Target: DUF4406 domain-containing protein from Gordonia (possibly a single domain of it)

Target sequence: MAAHRIYISGPMTGYPSFNFPAFEQAANMLRAIGYDVVSPHEFGEEGEGKSWADYLREDLIAMLDGCTAVATLTGWEESRGAQLEVHVASALEMRVERLEWWAAQPVFGSAV

Starting binder sequence: NPLASLALQNPEAWEALSEAVIRVARGENPRGREGAREFLRKALEFLENQPEAKREAEEILRESQ

Here is the predicted structure of the unmutated complex.
């Protein structure tokens, strides 16, 4: 299995705790398999006065700056931001799969 | 054309994407820069309503020749 740097895409706004538990579980799972992971729940400081577009731009910068694949979380189809991230990733021919698909992949990274 | 659809249907998102791509194209990560330049080559015709972004994209693409 080729190594990937995987961006986790899923709904945050409108979810309890901005859906951070789902993002954290996904990141832990993918890292345990051996993937490098970029997840918006681990990004830095939230800024007062930031618009939806400001957050989207920051997320897109992180995804585009070296990620090769996207893992989608449950509910991504109903999220304006996640839908856009998946649309962009698909247009750039990045591998886009549900988290469950990635989680079914064989463990290949060293856990040493 | 996925880029044309995005530019027409969601202008706020297109603006955010265009700015993100320009930022990555000028960043420190060589892999990110390469992908961002490829995106800009395809997207240039859809930046007519963002003249500053179009100018920056043209500058970036000129520098990579």
């Amino acid at each position: 299995m080729a190594a990937h740097r995987i961006y986790i895409s899923g709904p945050m706004t409108g979810y309890p705790s901005f859906n951070f538990p789902a993002f954290e579980q996904a990141a832990n799972m993918l890292r345990a398999i051996g993937y490098d992971v970029v997840s918006p729940h681990e990004f830095g400081e939230e800024g007062e006065g930031k618009s939806w577009a400001d957050y989207l731009r920051e997320d897109l910068i992180a995804m585009l700056d070296g990620c090769t694949a996207v893992a989608t979380l449950t509910g991504w189809e109903e999220s304006r931001g996640a839908q856009l991230e998946v649309h962009v990733a698909s247009a750039l021919e990045m591998r886009v799969e549900r988290l469950e698909w990635w989680a079914a992949q064989p463990v290949f990274g060293s856990a040493v | 054309n996925p880029l044309a659809s995005l530019a027409l249907q969601n202008p706020e998102a297109w603006e955010a994407l265009s700015e993100a791509v320009i930022r990555v194209a000028r960043g420190e990560n060589p892999r990110g820069r390469e992908g961002a330049r490829e995106f800009l080559r395809k997207a240039l015709e859809f930046l007519e309503n963002q003249p500053e972004a179009k100018r920056e994209a043209e500058e970036i693409l000129r520098e990579s020749q």

All structures and binding effects described here are computed, not measured.

## Mutant 1

Is the effect of P2->Y/G35->Q on affinity positive, negative, or null?

Prediction: Strongly positive. In the binder's first helix, P2 lies against target H87 and makes a backbone hydrogen bond to it. Tyrosine gives up that bond but covers both H87 and L84. In the third helix, G35 has no lasting contact, whereas glutamine hydrogen-bonds to the backbone of target G66 and C67 and rests against L92.

Both new side chains seem well matched: a ring for a partly hydrophobic helix surface, and an amide for a loop's backbone. Their shares of the gain cannot be separated here. This mutant becomes the parent.

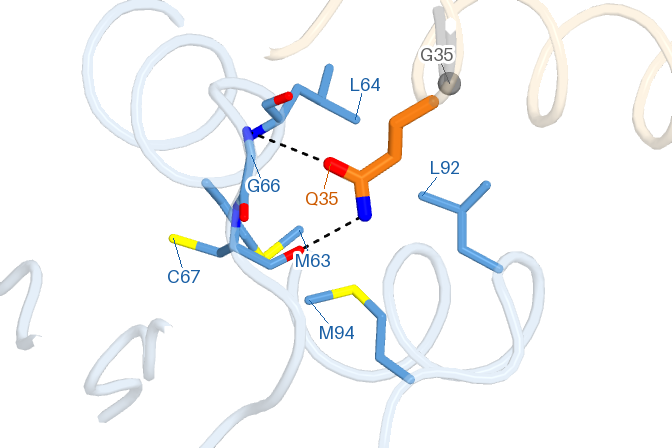
G35->Q near target G66, C67 and L92, with the old side chain gray, the new one orange and target residues blue. Here and below, any dashes link polar atoms that lie close in one sampled model; a bond that most other predictions lack is treated as absent in the text.

## Mutant 2

Were the binder to carry E12->D/Q35->F, how would it fare against the target relative to the parent?

Prediction: Likely worse. Binder E12, in the second helix, lies against target W52 and A53, while the shorter aspartate only grazes A53. Phenylalanine at 35 cannot make glutamine's hydrogen bonds to the target loop, and merely brushes L64, C67 and L92. Either loss could account for the decline, and neither mutation is kept.

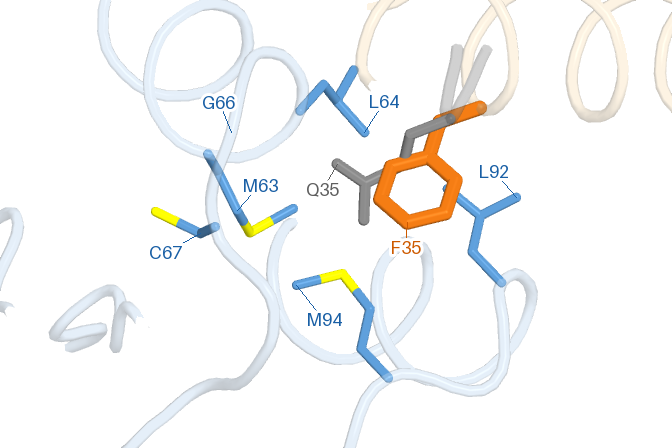
Q35->F near target L64, G66, C67 and L92.

## Mutant 3

With R31->E/Q35->G, is binding to the target tightened or loosened?

Prediction: Loosened, by the look of it. Binder R31, in the third helix, forms a salt bridge with target D65 and hydrogen-bonds to its backbone, though it also sits near the like-charged target R5. Glutamate loses these interactions and hardly reaches G66. Glycine at 35 removes the hydrogen bonds to target G66 and C67. The binder's hold on this loop appears weakened from both positions, and the parent stays.

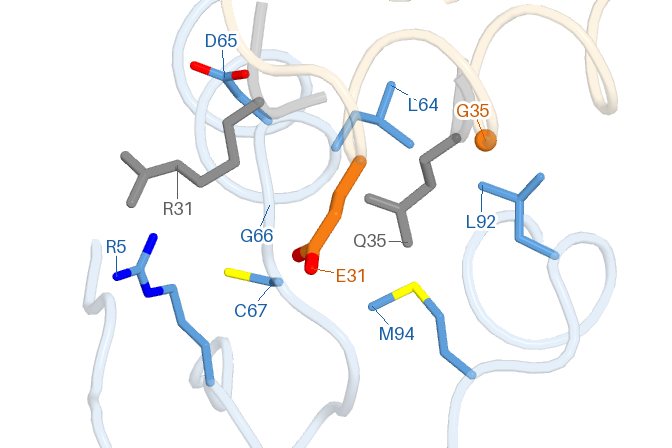
R31->E/Q35->G near target R5, D65, G66 and C67.

## Mutant 4

Does Y2->L/Q35->R have a positive, negative, or null effect on affinity?

Prediction: Negative. Leucine at binder position 2 still meets target H87 but no longer L84. Arginine at 35 hydrogen-bonds to the backbone of target L64 and C67, letting go of G66, and lies along L64, L92 and M94. Since arginine remains well engaged, the missing ring at 2 may be the cost, but the pair leaves that unsettled. Both are dropped.

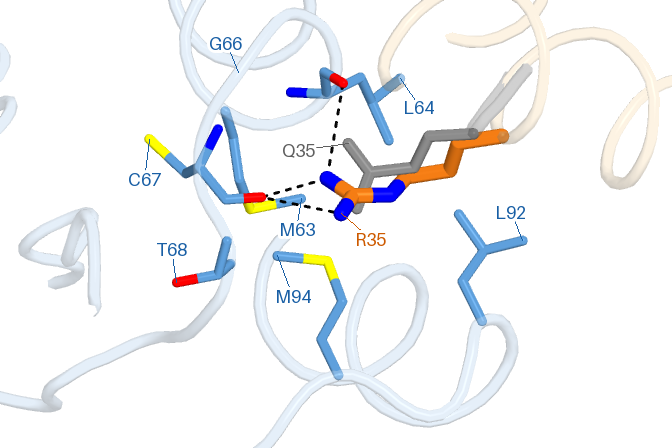
Q35->R near target L64, G66, C67, L92 and M94.

## Mutant 5

How would a binder with A20->W compare with the parent?

Prediction: Likely far worse. Binder A20, in the second helix, sits against target L60 and I61. With tryptophan there, no reliable bound structure emerges. The likely reason is that the helices approach closely enough for a methyl group but leave no room for an indole. Alanine stays.

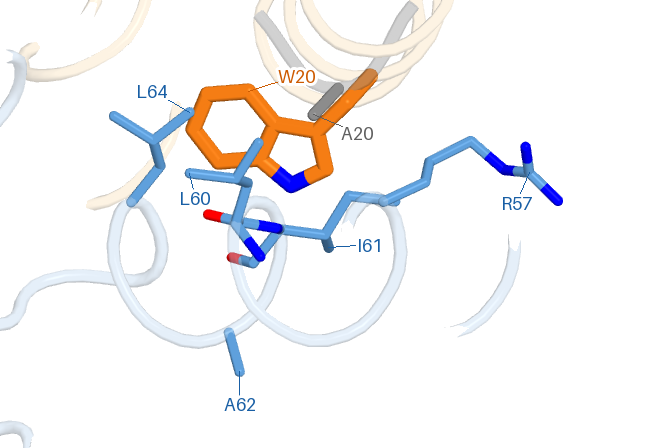
A20->W laid onto the parent's pose, near target R57, L60, I61 and L64.

## Mutant 6

Does E12->I/F39->K tighten or loosen binding?

Prediction: It appears to loosen it greatly. The model cannot place this binder with confidence. In the parent, binder E12 meets target W52 and A53, and F39 in the third helix covers the hydrophobic patch of target V88, A91 and L92. Putting a charged lysine on that patch is a plausible cause, although isoleucine at 12 may contribute. The parent is unchanged.

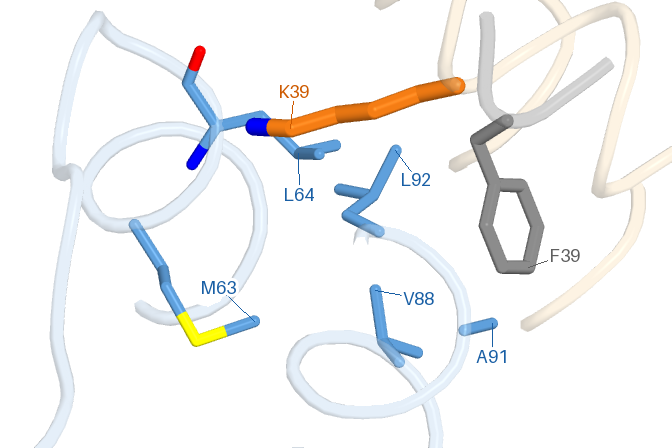
F39->K laid onto the parent's pose, near target V88, A91 and L92.

## Mutant 7

Is the effect of Y2->F on affinity positive, negative, or null?

Prediction: Negative. Phenylalanine meets target L84 and H87 just as tyrosine does. Elsewhere, binder L17 slips off target L84, and binder R31 loses its hydrogen bond to the backbone of target D65. The tyrosine hydroxyl seems to matter, yet it has no evident hydrogen-bond partner on the target, so the local contacts do not explain why. Y2 is retained.

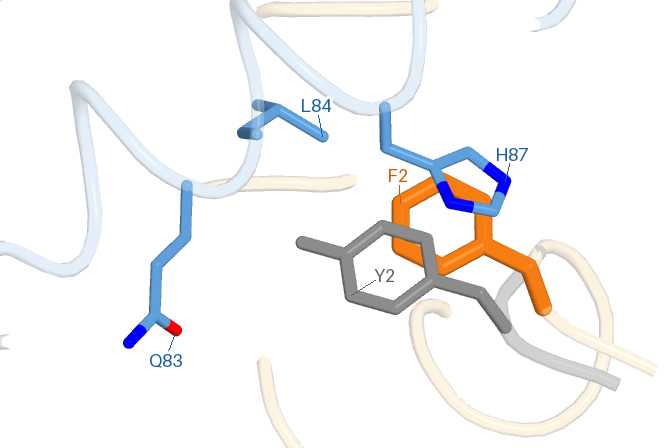
Y2->F near target Q83, L84 and H87.

## Mutant 8

Were the binder to carry R31->K, how would it fare relative to the parent?

Prediction: Likely on par. Lysine makes no persistent contact, giving up arginine's salt bridge and hydrogen bond with target D65 but also escaping the like charge of target R5. Meanwhile binder N29 hydrogen-bonds to the D65 backbone, and binder V24 settles against that residue. These shifts may offset the loss. R31 stays, though its contacts look replaceable, which hints that they are not the main loss in mutant 3.

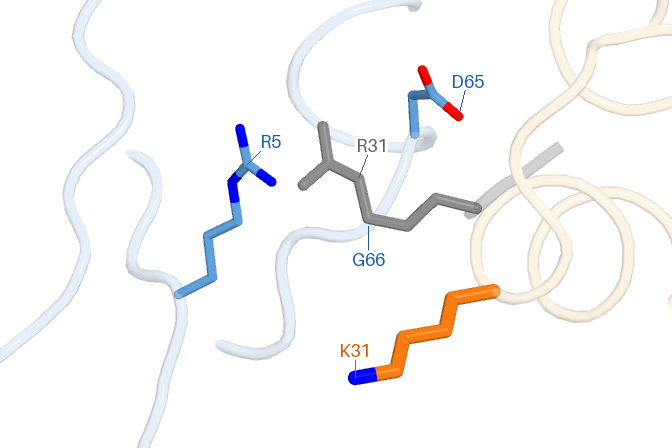
R31->K near target R5, D65 and G66.

## Mutant 9

With N10->D, is binding tightened or loosened?

Prediction: Tightened, by the look of it. Binder N10, in the loop between the first two helices, only skims target W52 and R80. Aspartate is nearly the same size but negatively charged, and forms a salt bridge with R80. Binder E12 now pairs with R80 as well. Matching this arginine with acidic groups probably explains the gain. The new parent carries P2->Y/N10->D/G35->Q.

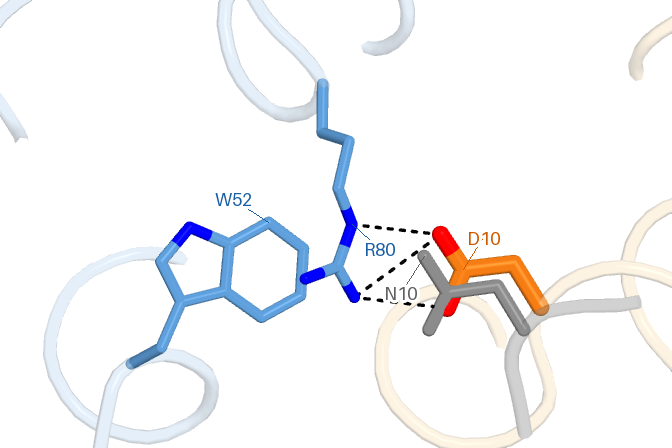
N10->D near target W52 and R80.

## Mutant 10

Is Q9->E/K42->L positive, negative, or null for affinity?

Prediction: Negative. Binder position 9, in the first helix, has no regular contact with the target as either glutamine or glutamate. Binder K42, in the third helix, rests on target A91 and forms a salt bridge with E93. Leucine keeps the A91 contact but cannot pair with the acid, and binder R31 also draws back from target D65. The lost charge pairing is the more obvious suspect. Neither mutation is kept.

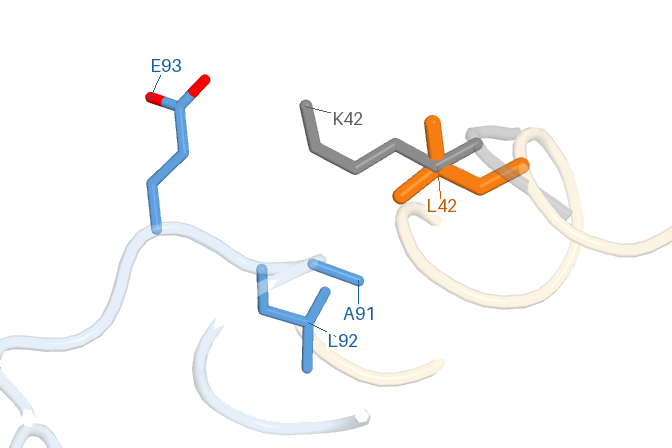
K42->L, made together with Q9->E, near target A91, L92 and E93.

## Mutant 11

How would the binder fare against the parent with K42->L alone?

Prediction: Likely worse. Leucine here lies against target L92 instead of A91, and the salt bridge to E93 is again gone. This mutation is therefore enough to cause a decline without Q9->E. A hydrophobic contact apparently cannot make up for the positive charge beside E93, so K42 stays.

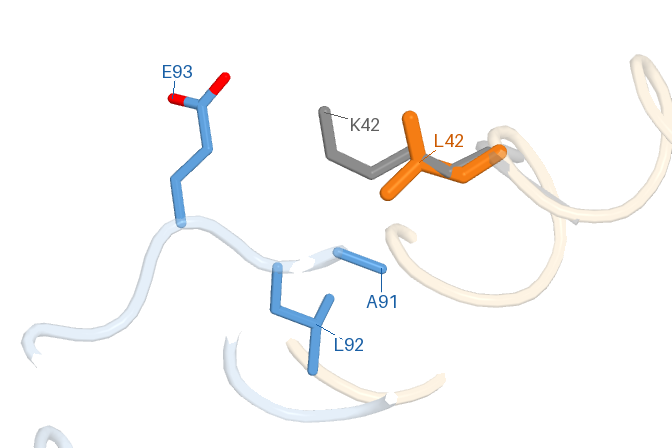
K42->L near target A91, L92 and E93.

## Mutant 12

Is binding tightened or loosened by S64->A?

Prediction: Loosened, it seems. Binder position 64, near the C-terminus, is away from the target with either side chain. At the interface, binder Q35 loses its hydrogen bond to target G66, while binder E12 gains one to the backbone of target A53. The contacts offer no clear link between these shifts and so distant a mutation. Serine is kept.

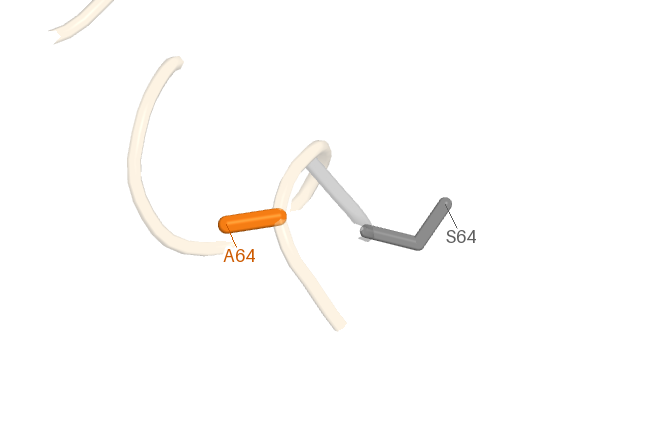
S64->A, with no target residue close enough to draw.

## Mutant 13

Is the effect of A16->F/V24->L on affinity positive, negative, or null?

Prediction: Strongly negative. No trustworthy bound pose is found. Both positions are on the binder's second helix, where A16 nestles among target A53, L56 and R57, and V24 meets target I61 and L64. Enlarging them probably crowds a close-fitting surface. The jump from alanine to phenylalanine is the bigger one, but neither mutation is tested alone. The parent stands.

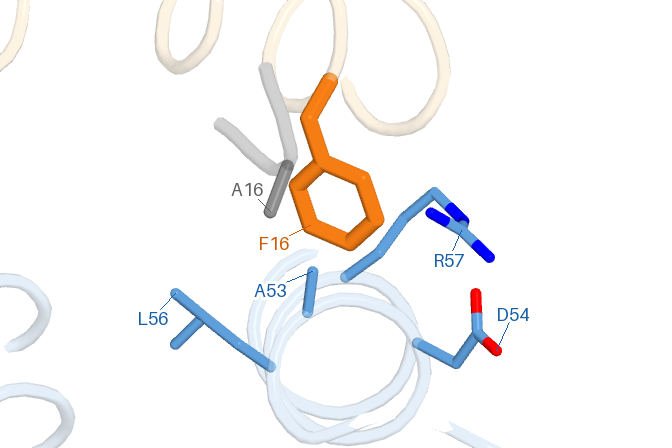
A16->F laid onto the parent's pose, near target A53, L56 and R57.

## Mutant 14

Were the binder to carry A7->K, how would it compare with the parent?

Prediction: Likely about the same. Neither alanine nor lysine at this position in the binder's first helix engages the target, and the rest of the interface holds. The added charge presumably finds nothing to attract or repel. The mutation is not carried forward.

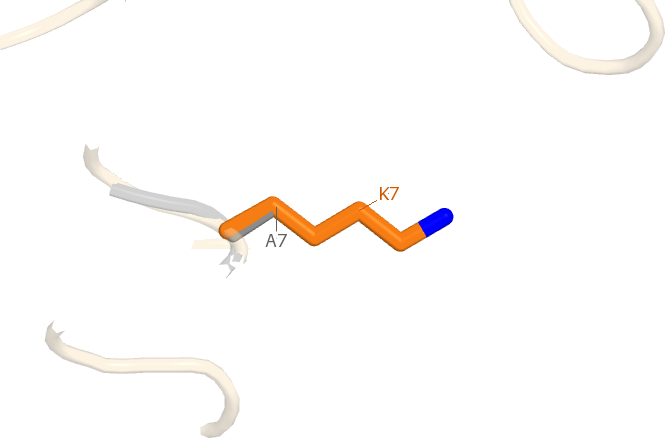
A7->K, with no target residue within drawing range.

## Mutant 15

With V21->M, is binding to the target tightened or loosened?

Prediction: Greatly loosened, by the look of it. Binder V21, in the second helix, touches target L64, and so does methionine. The longer side chain gains no new partner, and binder L17 loses its contact with target L84. Methionine may disturb the fit of the helix, though the contact changes are modest for so large a decline. Valine stays.

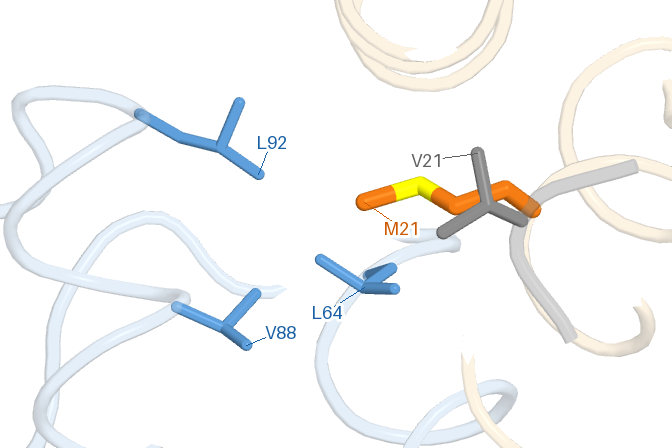
V21->M near target L64, V88 and L92.

## Mutant 16

Does L8->R affect affinity positively, negatively, or not at all?

Prediction: Essentially not at all. Binder position 8, in the first helix, stays clear of the target as leucine or arginine, and no other contacts change. As at position 7, a positive charge seems tolerated without offering anything. The parent keeps L8.

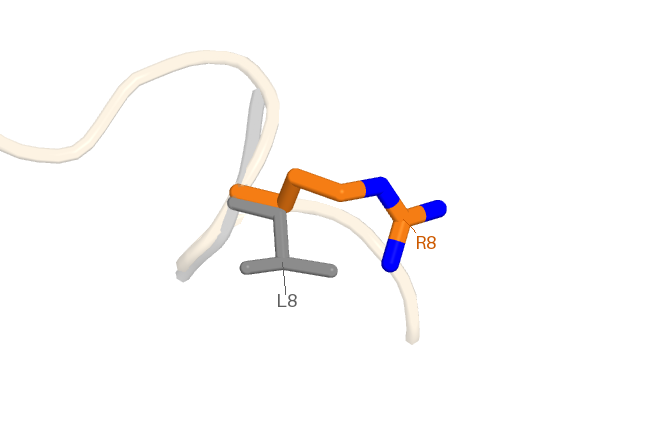
L8->R, with no target residue near enough to show.

## Mutant 17

How would a binder carrying L6->F fare relative to the parent?

Prediction: Likely worse. Binder L6, in the first helix, just brushes target L84, whereas phenylalanine makes fuller contact with it. The contacts alone therefore do not explain the decline. Binder Y2 and L17 already cover L84, so another ring may add more strain than useful packing. L6 is retained.

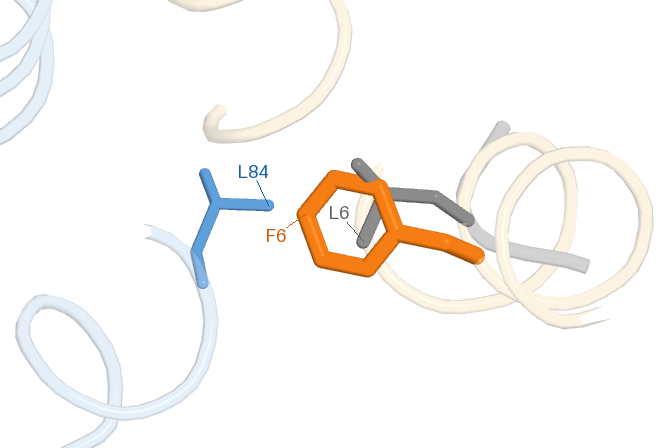
L6->F beside target L84.

## Mutant 18

Does Y2->L/E19->Y tighten or loosen binding?

Prediction: It appears to loosen it. As in mutant 4, leucine at binder position 2 keeps target H87 but loses L84. In the second helix, binder E19 forms a salt bridge with target R57. Tyrosine lies against R57 and I61 but has no charge to pair. Either loss could be responsible, and both mutations are dropped.

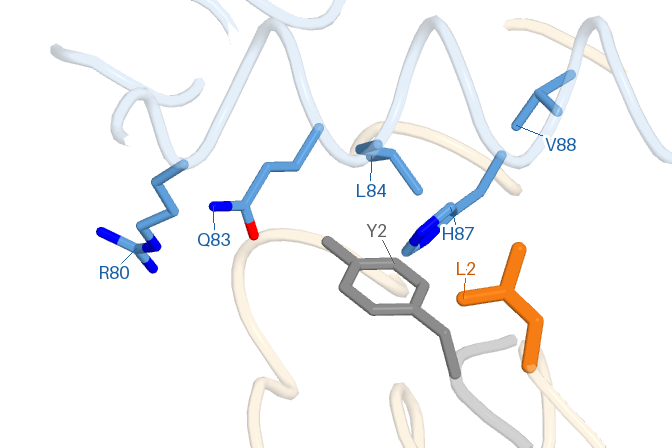
Y2->L near target L84 and H87.

## The best design

Which design comes out on top?

Prediction: Mutant 9, carrying P2->Y/N10->D/G35->Q. It is expected to bind far better than the starting design, and its interface is modelled with confidence.

Final sequence: NYLASLALQDPEAWEALSEAVIRVARGENPRGREQAREFLRKALEFLENQPEAKREAEEILRESQ

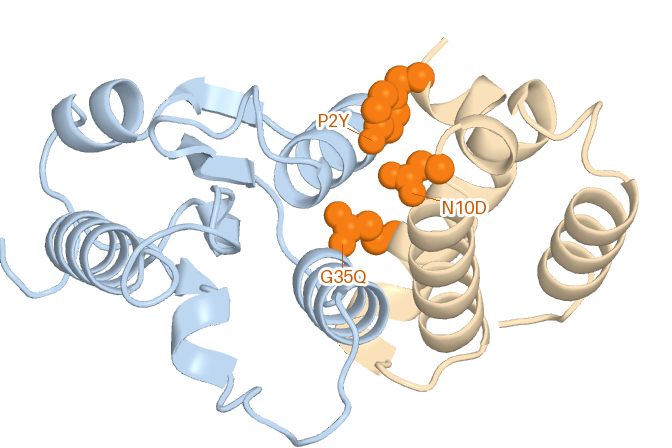
The final complex, with the target pale blue, the binder pale orange and the side chains that differ from the start as orange spheres.

## What does this target want from a binder?

The predictions favor a closely fitted hydrophobic center. Binder A16, L17, A20, V21 and V24 line the target helix bearing L56, L60, I61 and L64, with L17 also reaching target L84 and V88. Small residues appear to suit 16 and 20, and valine 21 and 24. Binder F39 supplies a ring for target V88, A91 and L92.

Around that center, they favor tyrosine at binder position 2, against target L84 and H87, and glutamine at 35, bonding to the backbone of target G66 and C67. They also favor complementary charges: binder D10 and E12 for target R80, binder E19 for target R57, and binder K42 for target E93. Single mutations support D10 and K42, while E12 and E19 are changed only in pairs. Binder position 31 accepts arginine or lysine, and positions 7 and 8 tolerate a positive charge.

The main thing to avoid is extra bulk on the binding face of the second helix, where every enlargement of an alanine or valine comes with a large predicted loss. The predictions also disfavor trading salt bridges for hydrophobic contacts, replacing Y2 even with phenylalanine, enlarging L6 and, on paired evidence only, putting a charge at 39.